# Editing a nanobody against a NifU C-terminal domain

The target is a NIF system FeS cluster assembly NifU C-terminal domain-containing protein, or one domain of it: MKERVQEVLNKIRPGLQADGGDVELIDVTEDGVVKVRLQGACGGCPMAQMTLKNGIEKTLKEEIPEVKRVENV

The starting nanobody, numbered sequentially rather than by an antibody scheme: QVQLQQSGGGLVQAGGSLRLSCAASGRTDGEFPSGWFRQAPGKEREFVGGINLVDGSTTYADSVRGRFTISRDDAKATVYLQMNSLKPEDTAVYYCATNRFIVTPSGARMRTIWGQGTQVTVSS

The predicted pose of the binder on its target:
């Protein structure tokens, strides 16, 4: 599951990097919690963090049904 | 295209209350967070509070926690900022905003849509 999660995140990252941010995969738990670290412009604003959490979570759940939620760590 | 129309604001005495409204027009599906920022004269725009419209969770800046409350009316596509116990340092132009997360073939982009701003003035 972690490898598939990383593949999906790699599709997202180029757009975030163009906006001055990024996302790093930290861990995927056995029960489907995906832990990420938002970086740069993405990590500096609480509303941006909410937006990215929601968007990444939606994208991952669409690609990987076993994903339960995304947490920013 | 989503547009944000703000209302409310004005002049109030210290200790008073105001409610700001932020109505979205265009396509709204409750998927994107909405929030409030403010900018006082000579200062940078700062985050006040936000609501995640997917799960209803809220976050507030420390300077307003316990005094400001965000709520919503989904039927009207409107988010409210209830400001209580107002202080002169709350004087600022208040902006509502919503973020969109857009997935394209070249990756994902985040875009912020801003309201027009409304003046809040708290006199002593």

The site is mostly helical, comprising target I12 to D19 and the stretch from C45 onward. Binder framework residues F37 and F47 cover target C45, P46 and M47, while CDR1 and CDR2 meet target M50, T51, N54 and K58. CDR3 reaches across target L52 to I12, L16 and D19. All structures and outcomes here are computed, and none has been verified by measurement.

## P33M/A108T

Once P33M/A108T is adopted, the binder is predicted to bind more loosely. Binder P33 originally rests on target M50 and T51, and binder A108 touches target I12 and shares a backbone hydrogen bond with L16. Both replacements are bulkier, so crowding is plausible, but the variant has no reliable placement to inspect.

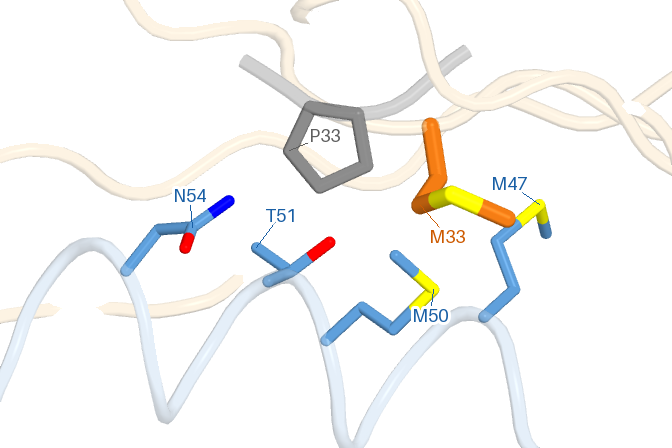
P33M near target M47, M50, T51 and N54, with the old side chain gray, the new one orange and target residues blue. Here and below, any dashes link polar atoms that lie close in one sampled model; the text counts only contacts that most of the models share.

## E31F/F101N/R111S

With E31F/F101N/R111S in place, the binder is expected to underperform the starting design. It gives up binder E31's salt bridge to target K58 and the ring of binder F101, which lies on target L52 and G55. Binder R111 has no lasting contact to lose. Either sacrifice could matter, and no convincing complex emerges.

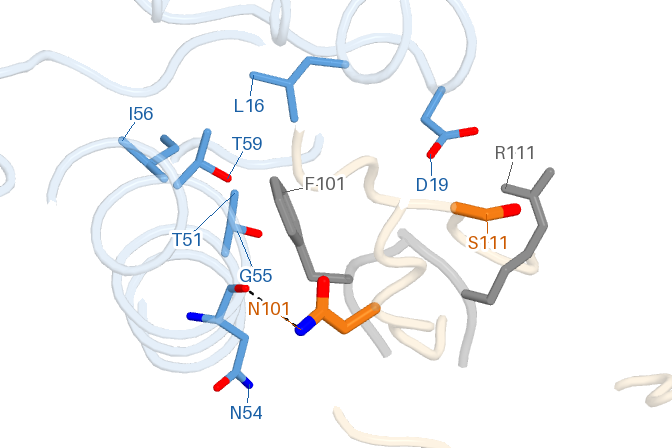
F101N and R111S, with target L16, T51, G55 and I56.

## A97G/F101Y

The A97G/F101Y form grips less tightly in the model, and its position is uncertain. In CDR3, glycine removes a methyl that grazes target M47, while tyrosine adds a hydroxyl to the ring on target L52 and G55. That greasy surface may disfavor polar groups, though neither edit is tested alone.

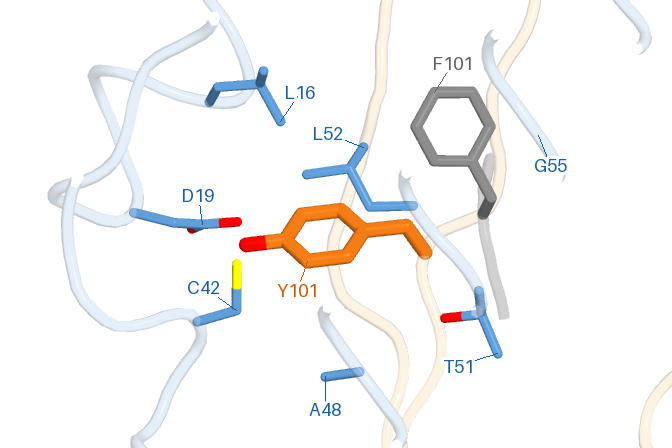
F101Y with target L16, A48, L52 and G55.

## F32Y/P33A/S106G

Adopting F32Y/P33A/S106G gives tighter predicted binding, and all three edits carry forward. In CDR1, F32 has no stable contact, whereas Y32 lies against target N54 and G55; A33 keeps target M50 but releases T51. Binder 106 still only skims target P14 and G15, and binder A108 gains a backbone hydrogen bond to target I12. Removing proline may let the neighboring ring settle, but the credit is shared.

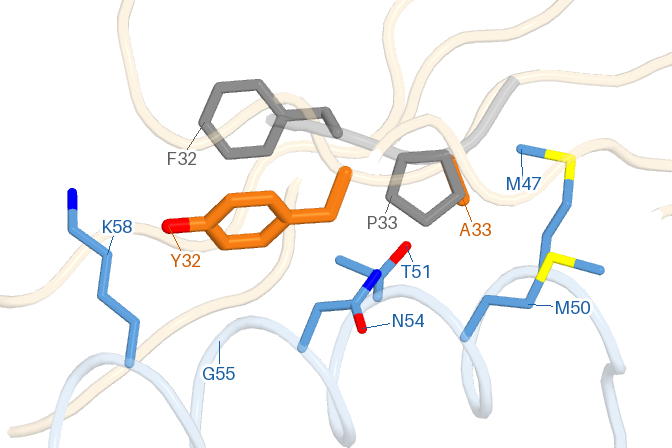
P33A and F32Y with target M50, T51, N54 and G55.

## G50S/T98S

With G50S/T98S, the binder falls far behind the best design so far in the prediction, with no dependable pose. Binder G50 in CDR2 and T98 in CDR3 both brush target M47, and G50 also brushes M50. A hydroxyl may be unwelcome beside these methionines, or the loss of threonine's methyl may unsettle CDR3.

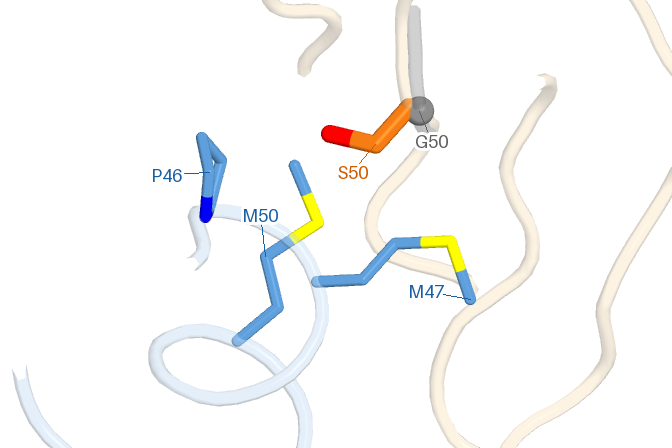
G50S, with the variant laid onto the earlier design's pose, beside target P46, M47 and M50.

## N52D

The N52D form is predicted to grip more tightly, and the edit is kept. In CDR2, both asparagine and aspartate touch target M50 and hydrogen-bond to N54, so the contacts alone do not explain the gain. A carboxylate may accept that bond more strongly, or suit the positive charge of nearby target K53.

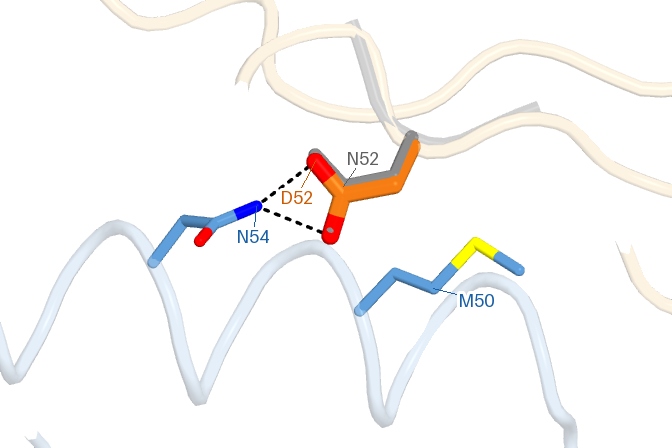
N52D with target M50 and N54.

## E31V/S34M

Once the CDR1 edits E31V/S34M are made, modelled binding tightens, and both stay. Binder E31 has by now no persistent contact, nor does valine, and position 34 only grazes target M47 either way. The changes lie elsewhere: binder Y32 gains target K58 and binder A97 gains M47, while binder N99 loses its packing on M47 and its hydrogen bonds to T51 and the M47 backbone. The benefit seems indirect.

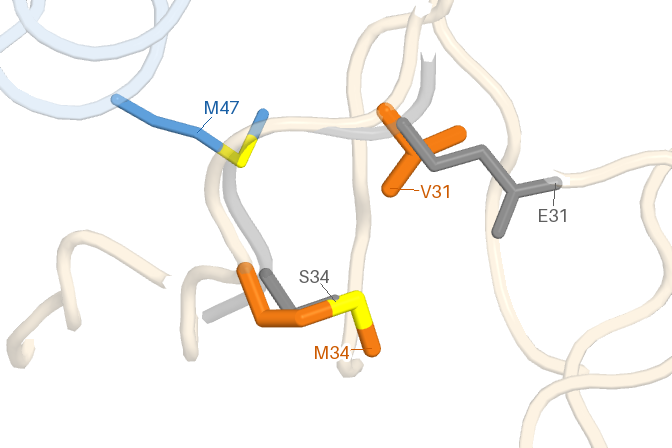
S34M and E31V with target M47.

## A33P/T112F

With A33P/T112F in place, the binder is computed to underperform the best design so far. The restored proline adds target M47 to its M50 contact, and F112 in CDR3 only skims target C45 and M47. CDR3 gains target I56 and backbone bonds to I12 and L16, but binder Y32 loses target K58 and binder F37 loses C45. Those losses may outweigh the additions.

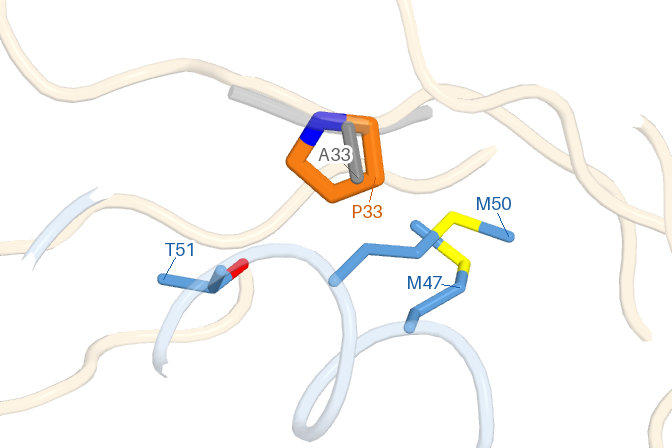
A33P with target M47, M50 and T51.

## Y32R/V103A

The Y32R/V103A form has a far weaker predicted grip and no trustworthy placement. Binder Y32 spreads over target T51, N54, G55 and K58; arginine replaces that flat ring with a positive charge near the lysine. This seems the likelier culprit, since binder V103 only brushes target T59, but the edits are not separated.

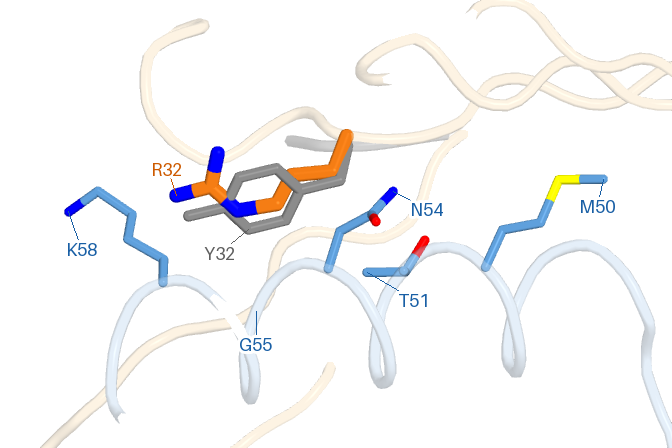
Y32R with target T51, N54, G55 and K58.

## D52L

Adopting D52L makes predicted binding far looser. The leucine still touches target M50 and N54 but cannot form aspartate's hydrogen bond, and binder V54 also loses target N54. New contacts from binder F101 to target I56 and binder V103 to target T59 do not compensate. As a lone edit, this argues that the position needs polarity as well as fit.

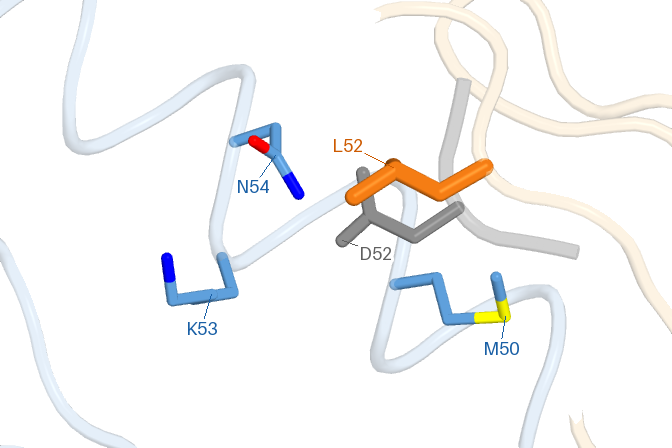
D52L with target M50, K53 and N54.

## D52W/A108Q/R109V

With D52W/A108Q/R109V, the binder is expected to trail the best design so far by a wide margin, and its pose is unresolved. Tryptophan replaces the carboxylate bonded to target N54, and glutamine puts a long side chain where alanine meets target I12. Binder R109 no longer holds a regular contact, so the first two edits are the more obvious suspects.

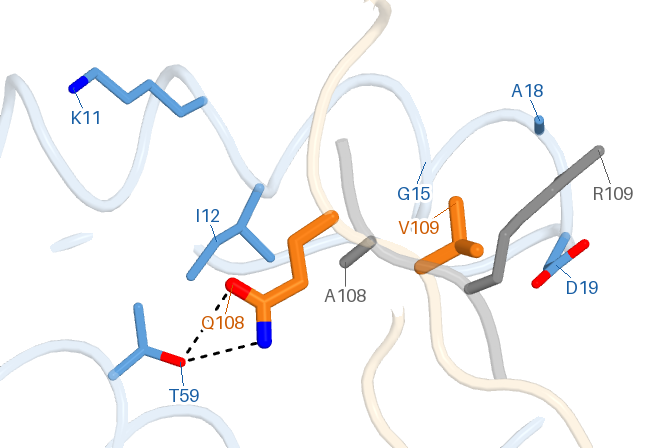
A108Q and R109V with target I12, G15 and D19.

## Y32I/A33L

The Y32I/A33L form grips far less tightly in the model, with no credible complex. Isoleucine probably cannot cover the target helix from T51 to K58 as tyrosine does, and leucine may be too large for alanine's place against target M50.

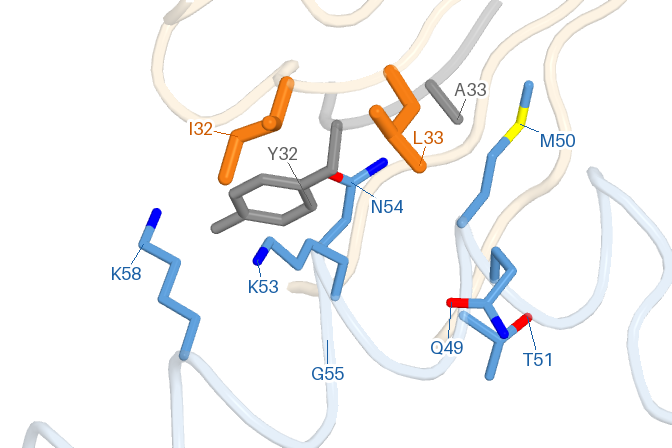
Y32I and A33L with target M50, T51, N54, G55 and K58.

## P105G

Once P105G is made, the binder is predicted to bind about as before, and the edit is not kept. Neither residue at this CDR3 position maintains contact with the target. Binder V103 gains target T59, without evident benefit.

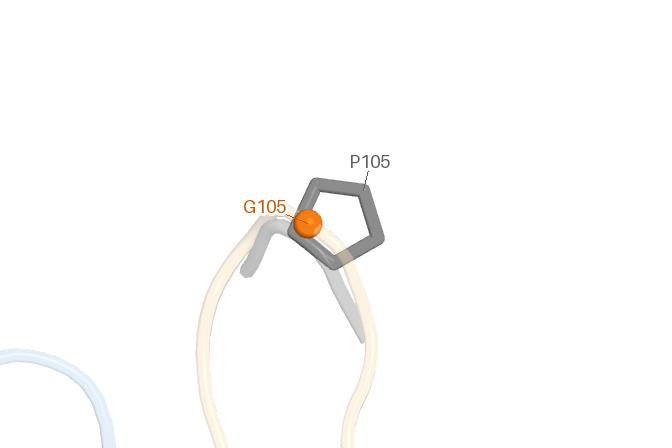
P105G, with no target residue close enough to be drawn.

## G50A/A108S

With G50A/A108S in place, the binder outperforms the best design so far in the prediction, and both edits carry forward. Where glycine only grazes target M50, alanine's methyl nestles against M47 and M50. Binder S108 keeps its packing on target I12 and adds a hydrogen bond to that residue's backbone. Binder V103 also gains target I12, though binder M110 loses target T51. Either small addition could account for the gain.

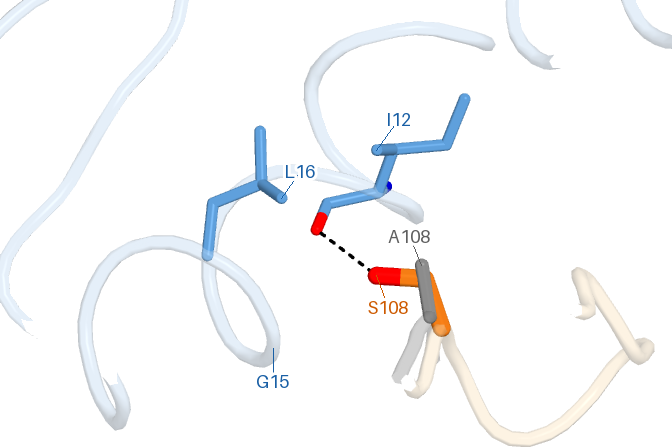
A108S with target I12, G15 and L16.

## D52Y

The D52Y form is computed to grip far less tightly. Tyrosine touches target M50 and K53 but gives up the hydrogen bond to N54. Binder V54 loses target N54 too, and binder V103 loses target I12. As with leucine, extra surface seems a poor substitute for a short hydrogen-bond acceptor.

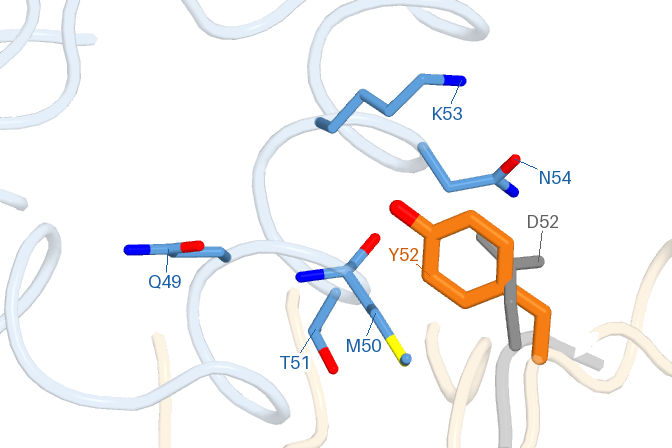
D52Y with target M50, K53 and N54.

## M34V/G35F/T112M

Adopting M34V/G35F/T112M loosens predicted binding greatly and leaves the pose uncertain. Binder M34 and G35 only brush target M47, and binder T112 has no sustained contact. Lost contacts explain little here, although a ring replacing glycine could crowd the methionine or disturb the nanobody itself.

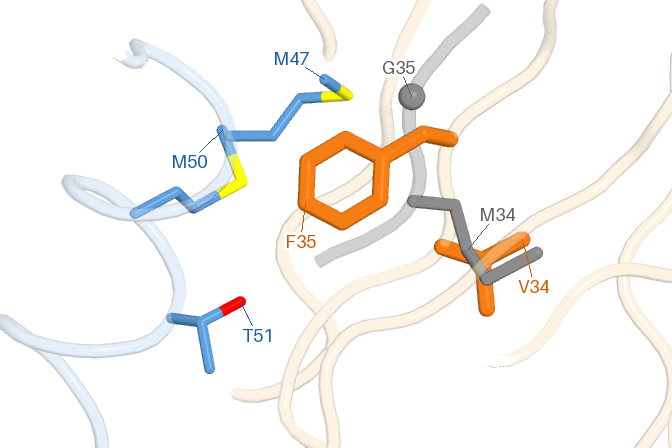
G35F and M34V with target M47, M50 and T51.

## Y32L/S57Y/N99K

With Y32L/S57Y/N99K, the binder is expected to fall far short of the best design so far. Binder L32 packs on and hydrogen-bonds through its backbone to target N54, but surrenders tyrosine's T51, G55 and K58 contacts. Binder Y57 turns a glancing contact with target M50 into packing, and binder K99 adds target M47 and A48 to T51. Binder D52 gains a salt bridge to target K53, while binder V103 loses target I12. Losing the ring at 32, or placing lysine against nonpolar residues, may outweigh the gains.

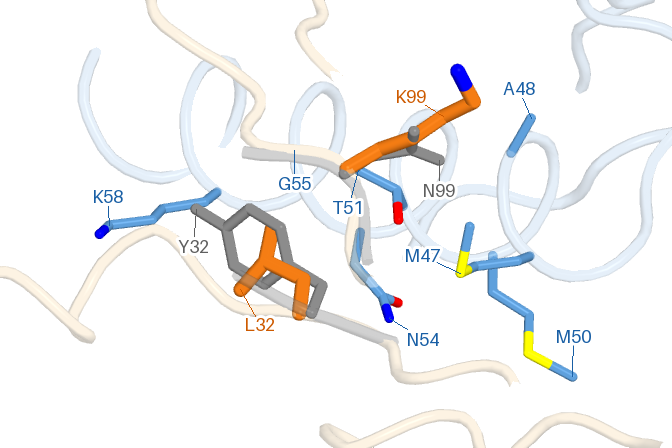
Y32L and N99K with target M47, A48, T51, N54, G55 and K58.

## The resulting design

The best design overall carries E31V/F32Y/P33A/S34M/G50A/N52D/S106G/A108S. It is predicted to bind far better than the start, with a confidently modelled interface.

Its sequence: QVQLQQSGGGLVQAGGSLRLSCAASGRTDGVYAMGWFRQAPGKEREFVGAIDLVDGSTTYADSVRGRFTISRDDAKATVYLQMNSLKPEDTAVYYCATNRFIVTPGGSRMRTIWGQGTQVTVSS

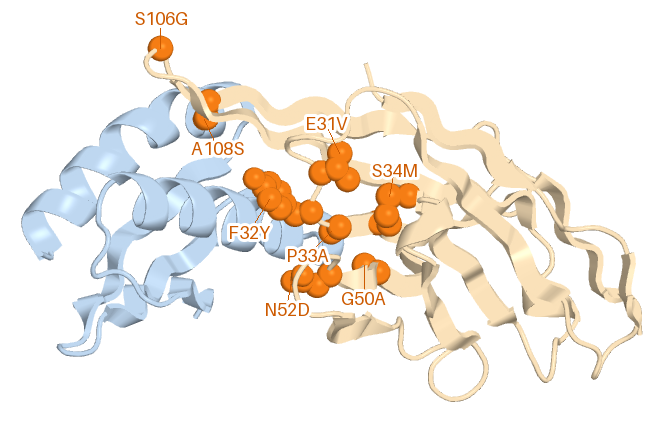
The whole final complex, with the target pale blue, the binder pale orange and side chains that differ from the start as orange spheres.

## What this target wants

The predictions favor tyrosine at binder 32, spanning target T51 to K58, and a short acceptor at binder 52, preferably aspartate, bonded to target N54. They favor alanines at binder 33 and 50 against the target's methionines, and serine at binder 108 beside the target I12 backbone. The evidence at 52 is firmest, because the other preferences come from combined edits.

Around these, the favored design keeps a largely nonpolar surface. Binder F37, F47, T59 and A97 cover target C45 to M47, binder N99 meets target T51, and binder F101, V103 and M110 together cover target I12, L52, G55 and T59.

The predictions argue against large or greasy residues at binder 52. More tentatively, they disfavor removing the ring at 32, making 101 more polar, and adding bulk at 33, 35 or 108.